A binder for this DNA-binding transcriptional regulator of the HxlR family, from Chitinophaga, faced a mixed chemical surface: nonpolar side chains on several helices, interspersed with hydroxyls and lysines and bordered by loops. Covering such a site means fitting its shape while compensating polar groups for the water they lose. All structures and binding effects described here were predicted by computation, not measured.

Target sequence, possibly a single domain of the protein: MQTYERKTPEDLDCGVTVFMKVLGAKWKPCIVDLINRGYKRPSEIHKQLIAATPRVVDMQLKELESYGIVCKKVHKGFPLHVDYSLTDMGKSLLPVIVSMDQWGAAYSGKVKKVSSGRQAASCMVSTTE

Starting minibinder, 63 residues: SSPEDRAFMQFLEHLAAFLRNFLGWLEELRRKGEGDPARVERMIRETRRDLREVEAMMRAMAQ

Backbone model:
């Protein structure tokens, strides 16, 4: 039991509870972005997210599937493999992710010393230049 | 309005559109009897509540 009434993101009554349940794990926005860019196989996604273990990525793919954000297709050919694609609902998350990233980038520019040193490959959709 | 306010308004607009799509998907699950019924009903209630909150914020910012 909590000693204080600190709310978790999932318990907030401010309009983002469901969004945080669907997309609020560390790699989910990156996974959605990668699938949108054509990285459909789990092995391809794993290679792009070197900071995440394959197990964590696979778990987050399963969660995205359970919320109807991605579809899994099993190809019975030789060799057997799995492809992920975005559903129409999953595609509607892309503008949310982009607008969130654009707002965060604007804020980071005001606190530059906090944002310095990020060298890992970006998993967010590029903003316009 | 400020650039930050316009960026936040765009985020709210996109979030509302996603929530409407998600609500539609949940309502289809309920109609087909797919998934855990209690969980689907809870998610529908939460999605409707979130949508009301987002729309209220959008109205307040448009004034």
């Amino acid at each position: 039991m909590q000693t204080y009434e600190r709310k978790t993101p999932e318990d907030l009554d401010c309009g983002v509870t469901v969004f945080m349940k669907v997309l609020g794990a560390k790699w989910k926005p990156c996974i959605v972005d990668l699938i949108n860019r054509g990285y459909k196989r789990p092995s391809e996604i794993h290679k792009q997210l070197i900071a995440a273990t394959p197990r964590v990525v696979d778990m987050q793919l399963k969660e995205l599937e359970s919320y109807g954000i991605v579809c899994k297709k099993v190809h019975k050919g030789f060799p057997l493999h799995v492809d992920y694609s975005l559903t129409d609902m999953g595609k509607s998350l892309l503008p949310v992710i982009v607008s969130m990233d654009q707002w965060g980038a604007a804020y980071s520019g005001k606190v530059k010393k906090v944002s310095s040193g990020r060298q890992a490959a970006s998993c967010m959709v590029s903003t316009t230049e | 309005s400020s650039p930050e306010d316009r960026a936040f308004m765009q985020f709210l607009e996109h979030l509302a559109a996603f929530l409407r799509n998600f609500l539609g998907w949940l309502e289809e699950l309920r109609r087909k009897g797919e998934g855990d019924p209690a969980r689907v009903e809870r998610m529908i209630r939460e999605t409707r509540r979130d949508l009301r909150e987002v729309e209220a914020m959008m109205r307040a910012m448009a004034q």

The binder met the target with two helices joined by a loop. The starting design served as the first reference, and each mutant was built on and compared with the best design so far.

F22S was a far poorer predicted binder. On binder helix 1, Phe22 had rested against the target's Val18, Val22, Tyr67 and Met89, whereas the mutant could not be placed reliably. A small, polar serine probably left that hydrophobic patch unfilled.

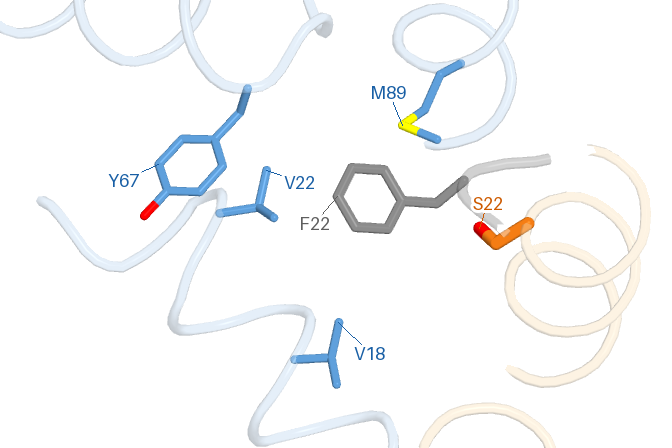
F22S beside target Val18, Val22, Tyr67 and Met89, with the old side chain gray, the new one orange and target residues blue. Here and below, any dashes link polar atoms that lie close in one sampled model; the text counts only contacts that most of the models share.

With F11L, predicted affinity fell sharply. Phe11, also on binder helix 1, had covered target Val96, Ser99 and Met100, and no dependable complex emerged with leucine. Hydrophobicity alone seemed insufficient without the ring's reach and flat face.

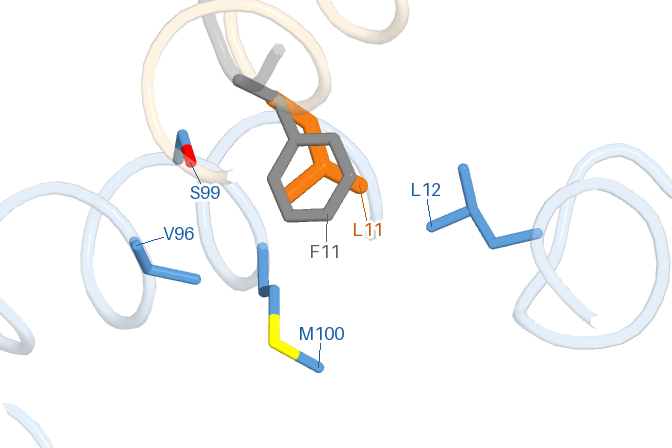
F11L with target Leu12, Val96, Ser99 and Met100.

L15I with T47L was predicted to weaken binding greatly. Binder Leu15 had met target Phe19, while Thr47 on helix 2 only grazed target Val18. The mutant's binding mode was uncertain. Isoleucine's branching near the backbone or leucine's added bulk could have spoiled the fit.

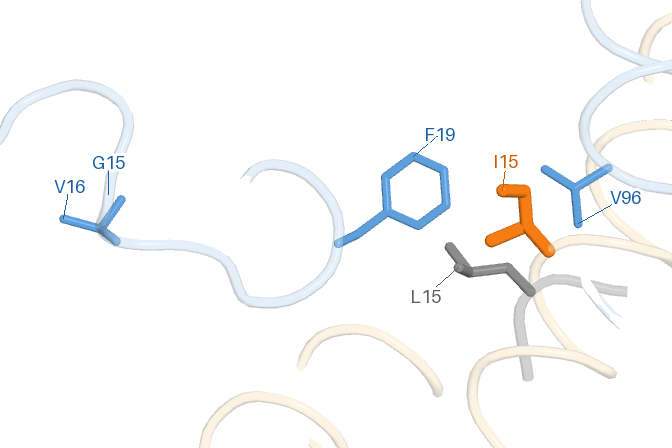
L15I with target Gly15, Val16, Phe19 and Val96.

N21S raised predicted affinity and became the reference. Asn21 on binder helix 1 had leaned on target Met89 and hydrogen-bonded to target Ser92, whereas serine merely brushed the methionine. These reduced contacts did not explain the gain, but the hydrogen bond was evidently dispensable.

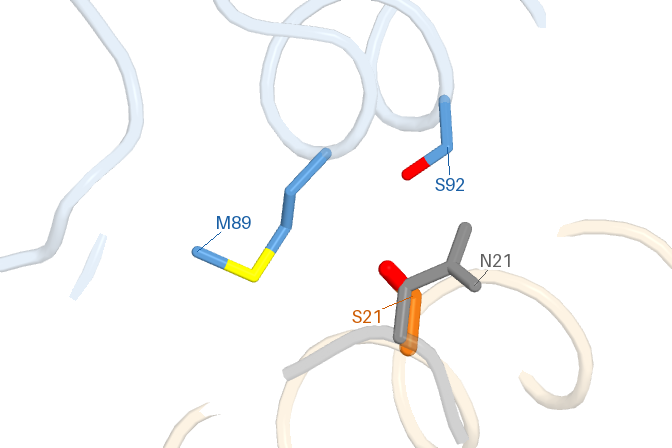
N21S with target Met89 and Ser92.

H14D with R39K gave a better predicted binder, and both mutations were kept. Binder Asp14 retained histidine's contacts with target Pro95 and Val96 and added a hydrogen bond to target Ser99, whose hydroxyl is a natural partner for a carboxylate. On helix 2, Lys39 gave up arginine's faint contact with target Tyr67, and binder Glu53 gained a hydrogen bond to the backbone of target Gly15. The new bonds plausibly helped, though neither mutation was tested alone.

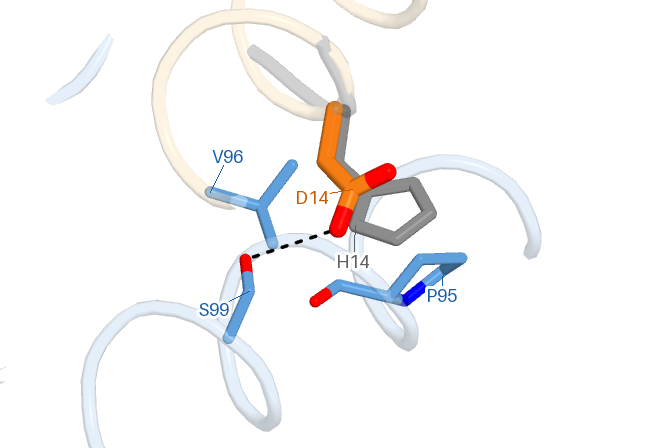
H14D with target Pro95, Val96 and Ser99.

D14P was expected to be a much weaker binder. Where aspartate had engaged target Pro95, Val96 and Ser99, proline yielded no trustworthy arrangement. It cannot make the same side-chain hydrogen bond and, lacking a backbone NH, probably distorted helix 1.

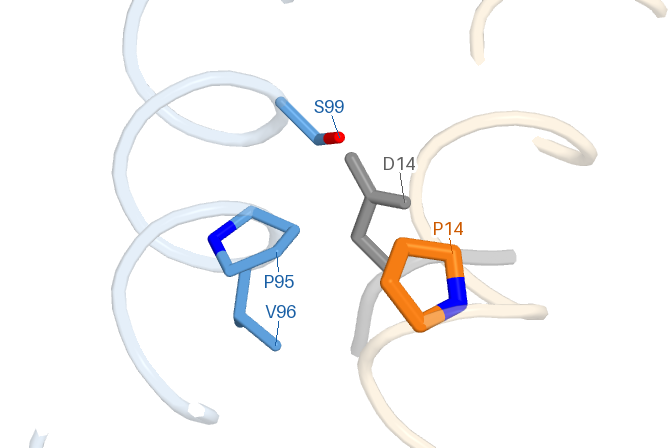
D14P with target Pro95, Val96 and Ser99.

For F18Y with L19F, predicted affinity dropped steeply. In the middle of binder helix 1, Phe18 had sat among nonpolar target residues including Met89 and Leu93, and Leu19 against target Val18. The mutant had no well-defined placement. A buried hydroxyl, an oversized ring or both might have been responsible.

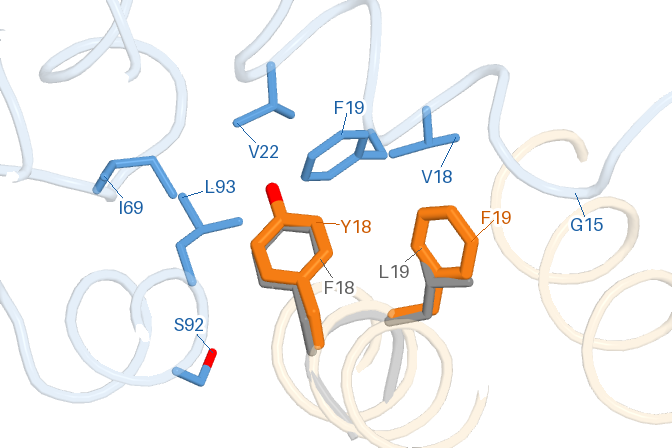
F18Y and L19F laid onto the earlier design's pose, with target Val18, Phe19, Val22, Ile69 and Leu93 among the residues drawn.

F11L with D14N was a poorer predicted binder. Binder Leu11 still reached target Ser99 and Met100 but lost Val96. Binder Asn14 kept aspartate's contacts and added a hydrogen bond to the backbone of target Pro95, while the bond from binder Glu53 to target Gly15 disappeared. Given the earlier result for F11L alone, the missing ring was the likelier cause.

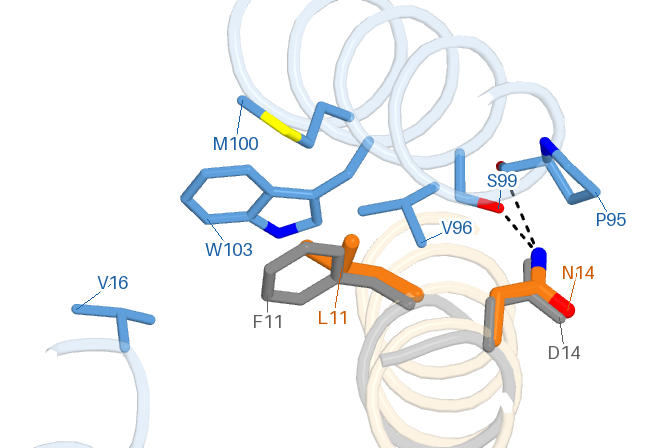
F11L and D14N with target Val16, Pro95, Val96, Ser99, Met100 and Trp103.

L19I with R45I was predicted to weaken binding substantially. Binder Ile19 lost leucine's contact with target Val18 and only skimmed target Gly15. Position 45 on helix 2 had no lasting target contact in either form. New contacts from binder Glu4 and Met43 to target Tyr107 and Tyr67, respectively, did not compensate. The lost packing was a plausible cause, though isoleucine at either position could also have made the helices less stable.

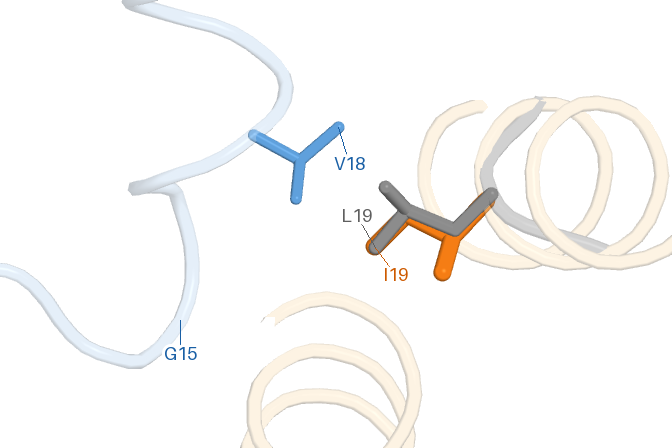
L19I with target Gly15 and Val18.

W25F with V54A lowered predicted affinity. On binder helix 1, Phe25 met the same target residues as tryptophan: Tyr67, Gly68 and Met89. On helix 2, Ala54 lost valine's contact with target Gly15, although binder Ser21 now settled against target Met89. Both mutations removed nonpolar surface, so either could have carried the cost.

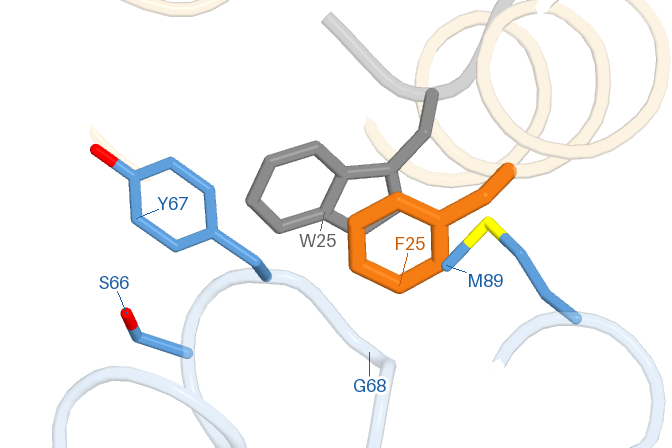
W25F with target Ser66, Tyr67, Gly68 and Met89.

E13R was expected to be a stronger binder and became the reference. Neither side chain at this helix 1 position touched the target consistently, so the contacts offered no explanation. The charge reversal may have acted within the binder or through longer-range electrostatics.

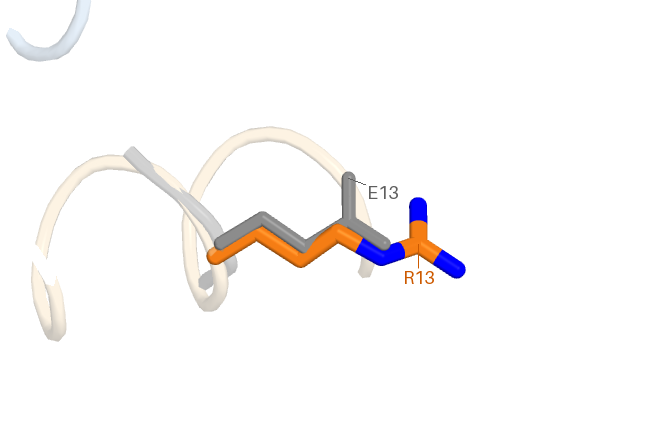
E13R, with no target residue near enough to be drawn.

D14N with E34L was predicted to strengthen binding, and both were carried forward. Unlike a carboxylate, an amide can donate a hydrogen bond, and binder Asn14 again bonded to the backbone of target Pro95 while keeping aspartate's contacts. Position 34, in the binder's loop, stayed off the interface. Elsewhere, binder Phe8 and Phe11 picked up target Leu12, and binder Glu53 reached target Cys14. Asparagine thus appeared compatible with an intact Phe11, but its contribution could not be separated from that of E34L.

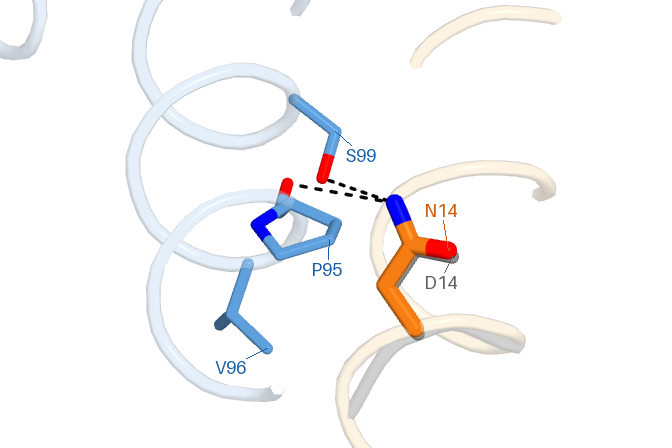
D14N with target Pro95, Val96 and Ser99.

L15H caused a large fall in predicted affinity. Leucine had lain against target Phe19, and the histidine mutant could not be positioned with confidence. Together with the earlier isoleucine double mutant, this suggested a spot sensitive to polarity and perhaps to shape.

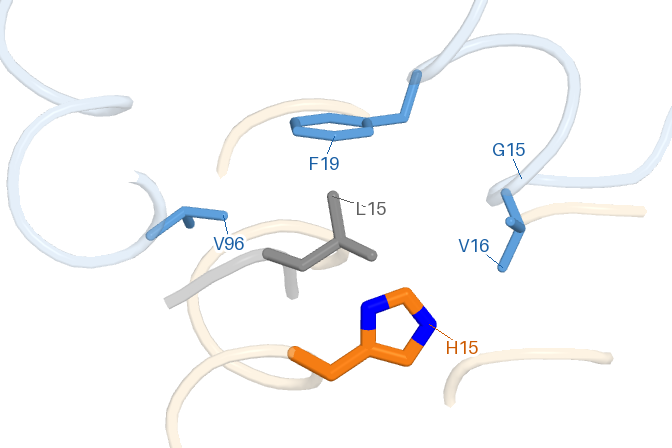
L15H with target Gly15, Val16, Phe19 and Val96.

F18M with E53S was a much poorer predicted binder. Binder Phe18 had contacted target Met89 and Leu93, and Glu53 had held the target's loop at Cys14 and Gly15. No reliable complex remained. Flexible methionine may have replaced the ring poorly, and serine may have been too short to reach the loop.

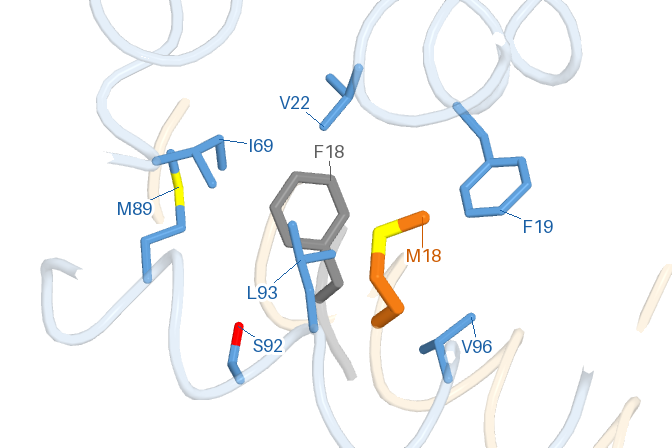
F18M with target Phe19, Val22, Ile69, Met89, Ser92, Leu93 and Val96.

F18Y alone was predicted to weaken binding severely. Phenylalanine's fit against target Met89 and Leu93 gave way to an uncertain binding mode. One added hydroxyl was therefore enough, without L19F, presumably because the pocket offered it too little room or no polar partner.

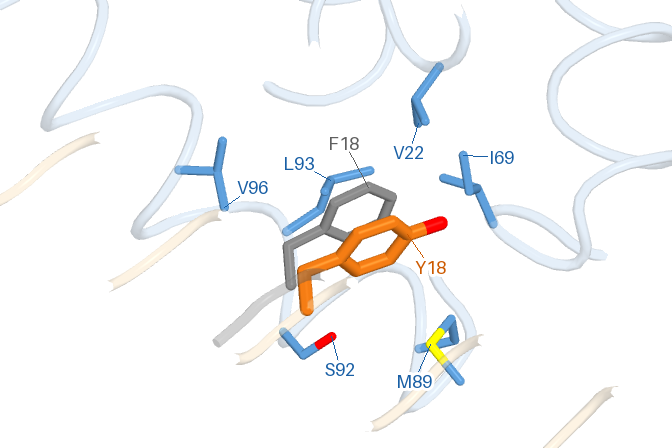
F18Y with target Val22, Ile69, Met89, Ser92, Leu93 and Val96.

F18W with E53Y was expected to be a far weaker binder. Binder Trp18 kept target Leu93, lost Met89 and spread onto target Val18, Phe19, Val22 and Ser92. Binder Tyr53 lay against target Gly15 without glutamate's hydrogen bond or its Cys14 contact. Binder Phe8 and Phe11 also let go of target Leu12, as did Val54 of target Gly15. The bulkier rings may have pushed the binder away from this loop.

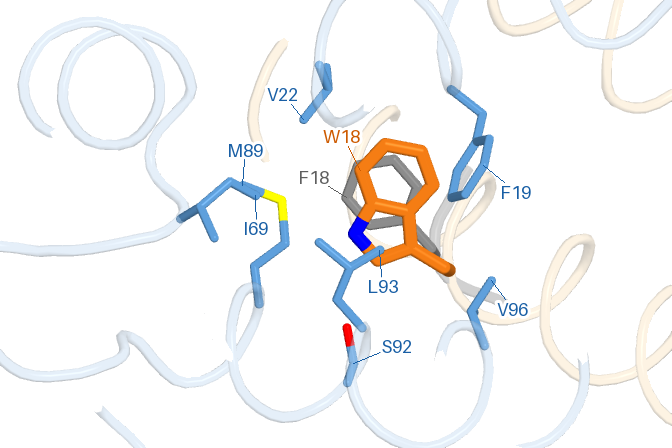
F18W with target Phe19, Val22, Ile69, Met89, Ser92, Leu93 and Val96.

With Q10L and D50E, predicted affinity fell a long way. On binder helix 1, Leu10 made firmer contact with target Ser99 than glutamine had. On helix 2, Asp50 had touched target Gly15 and Thr17 and hydrogen-bonded to the backbone of Thr17 and Val18. Glutamate shifted those bonds to target Val18 and Phe19. Binder Phe8 and Phe11 lost target Leu12, and binder Leu19 lost target Val18. The extra methylene probably displaced the interface, although Q10L could not be excluded.

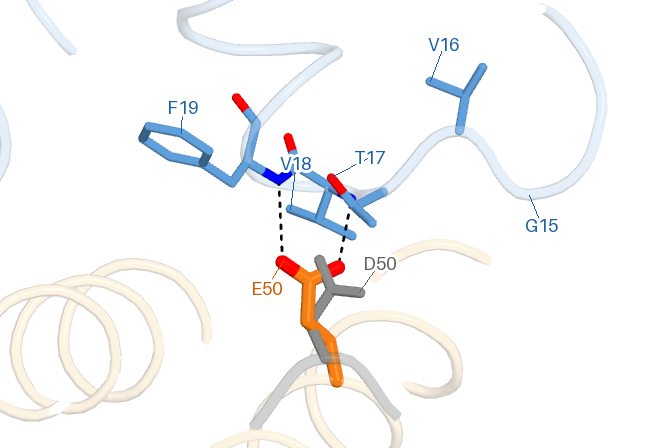
D50E with target Gly15, Val16, Thr17, Val18 and Phe19.

The best design carried E13R, H14N, N21S, E34L and R39K. It was a far better predicted binder than the start, with a confidently modelled interface.

Its sequence: SSPEDRAFMQFLRNLAAFLRSFLGWLEELRRKGLGDPAKVERMIRETRRDLREVEAMMRAMAQ

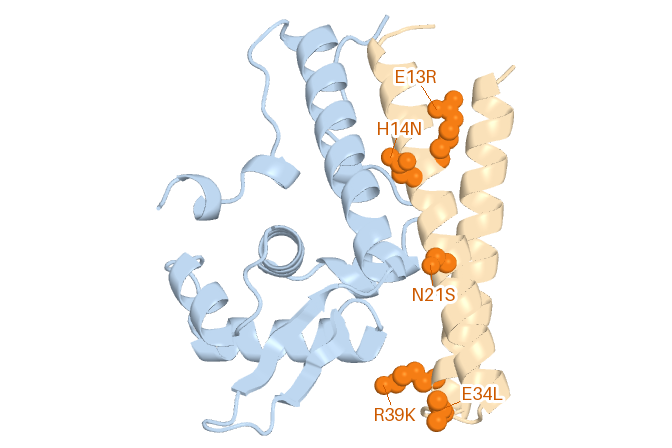
The whole final complex, with the target pale blue, the binder pale orange and side chains that differ from the start as orange spheres.

Against this target, the predictions favored a closely fitted hydrophobic face on binder helix 1: Phe11 over target Val96 and Met100, Phe18 against target Met89 and Leu93, and Phe22 across target Val18, Val22 and Tyr67. Leucine suited binder position 15. Binder Leu19, Trp25 and Val54 also appeared worth keeping, although that evidence came only from double mutants.

Around this core, they favored polar side chains able to reach the target's backbone: binder Asp50 at target Thr17 and Val18, Glu53 at target Gly15, and Asn14 at target Pro95, with a further bond to target Ser99. These preferences likewise rested on paired mutations. Serine was preferred to asparagine at binder position 21, and arginine to glutamate at position 13, off the interface. The predictions argued against shrinking the core phenylalanines, adding polarity or bulk to the core, swapping its leucines for isoleucine, putting proline in helix 1 or lengthening Asp50.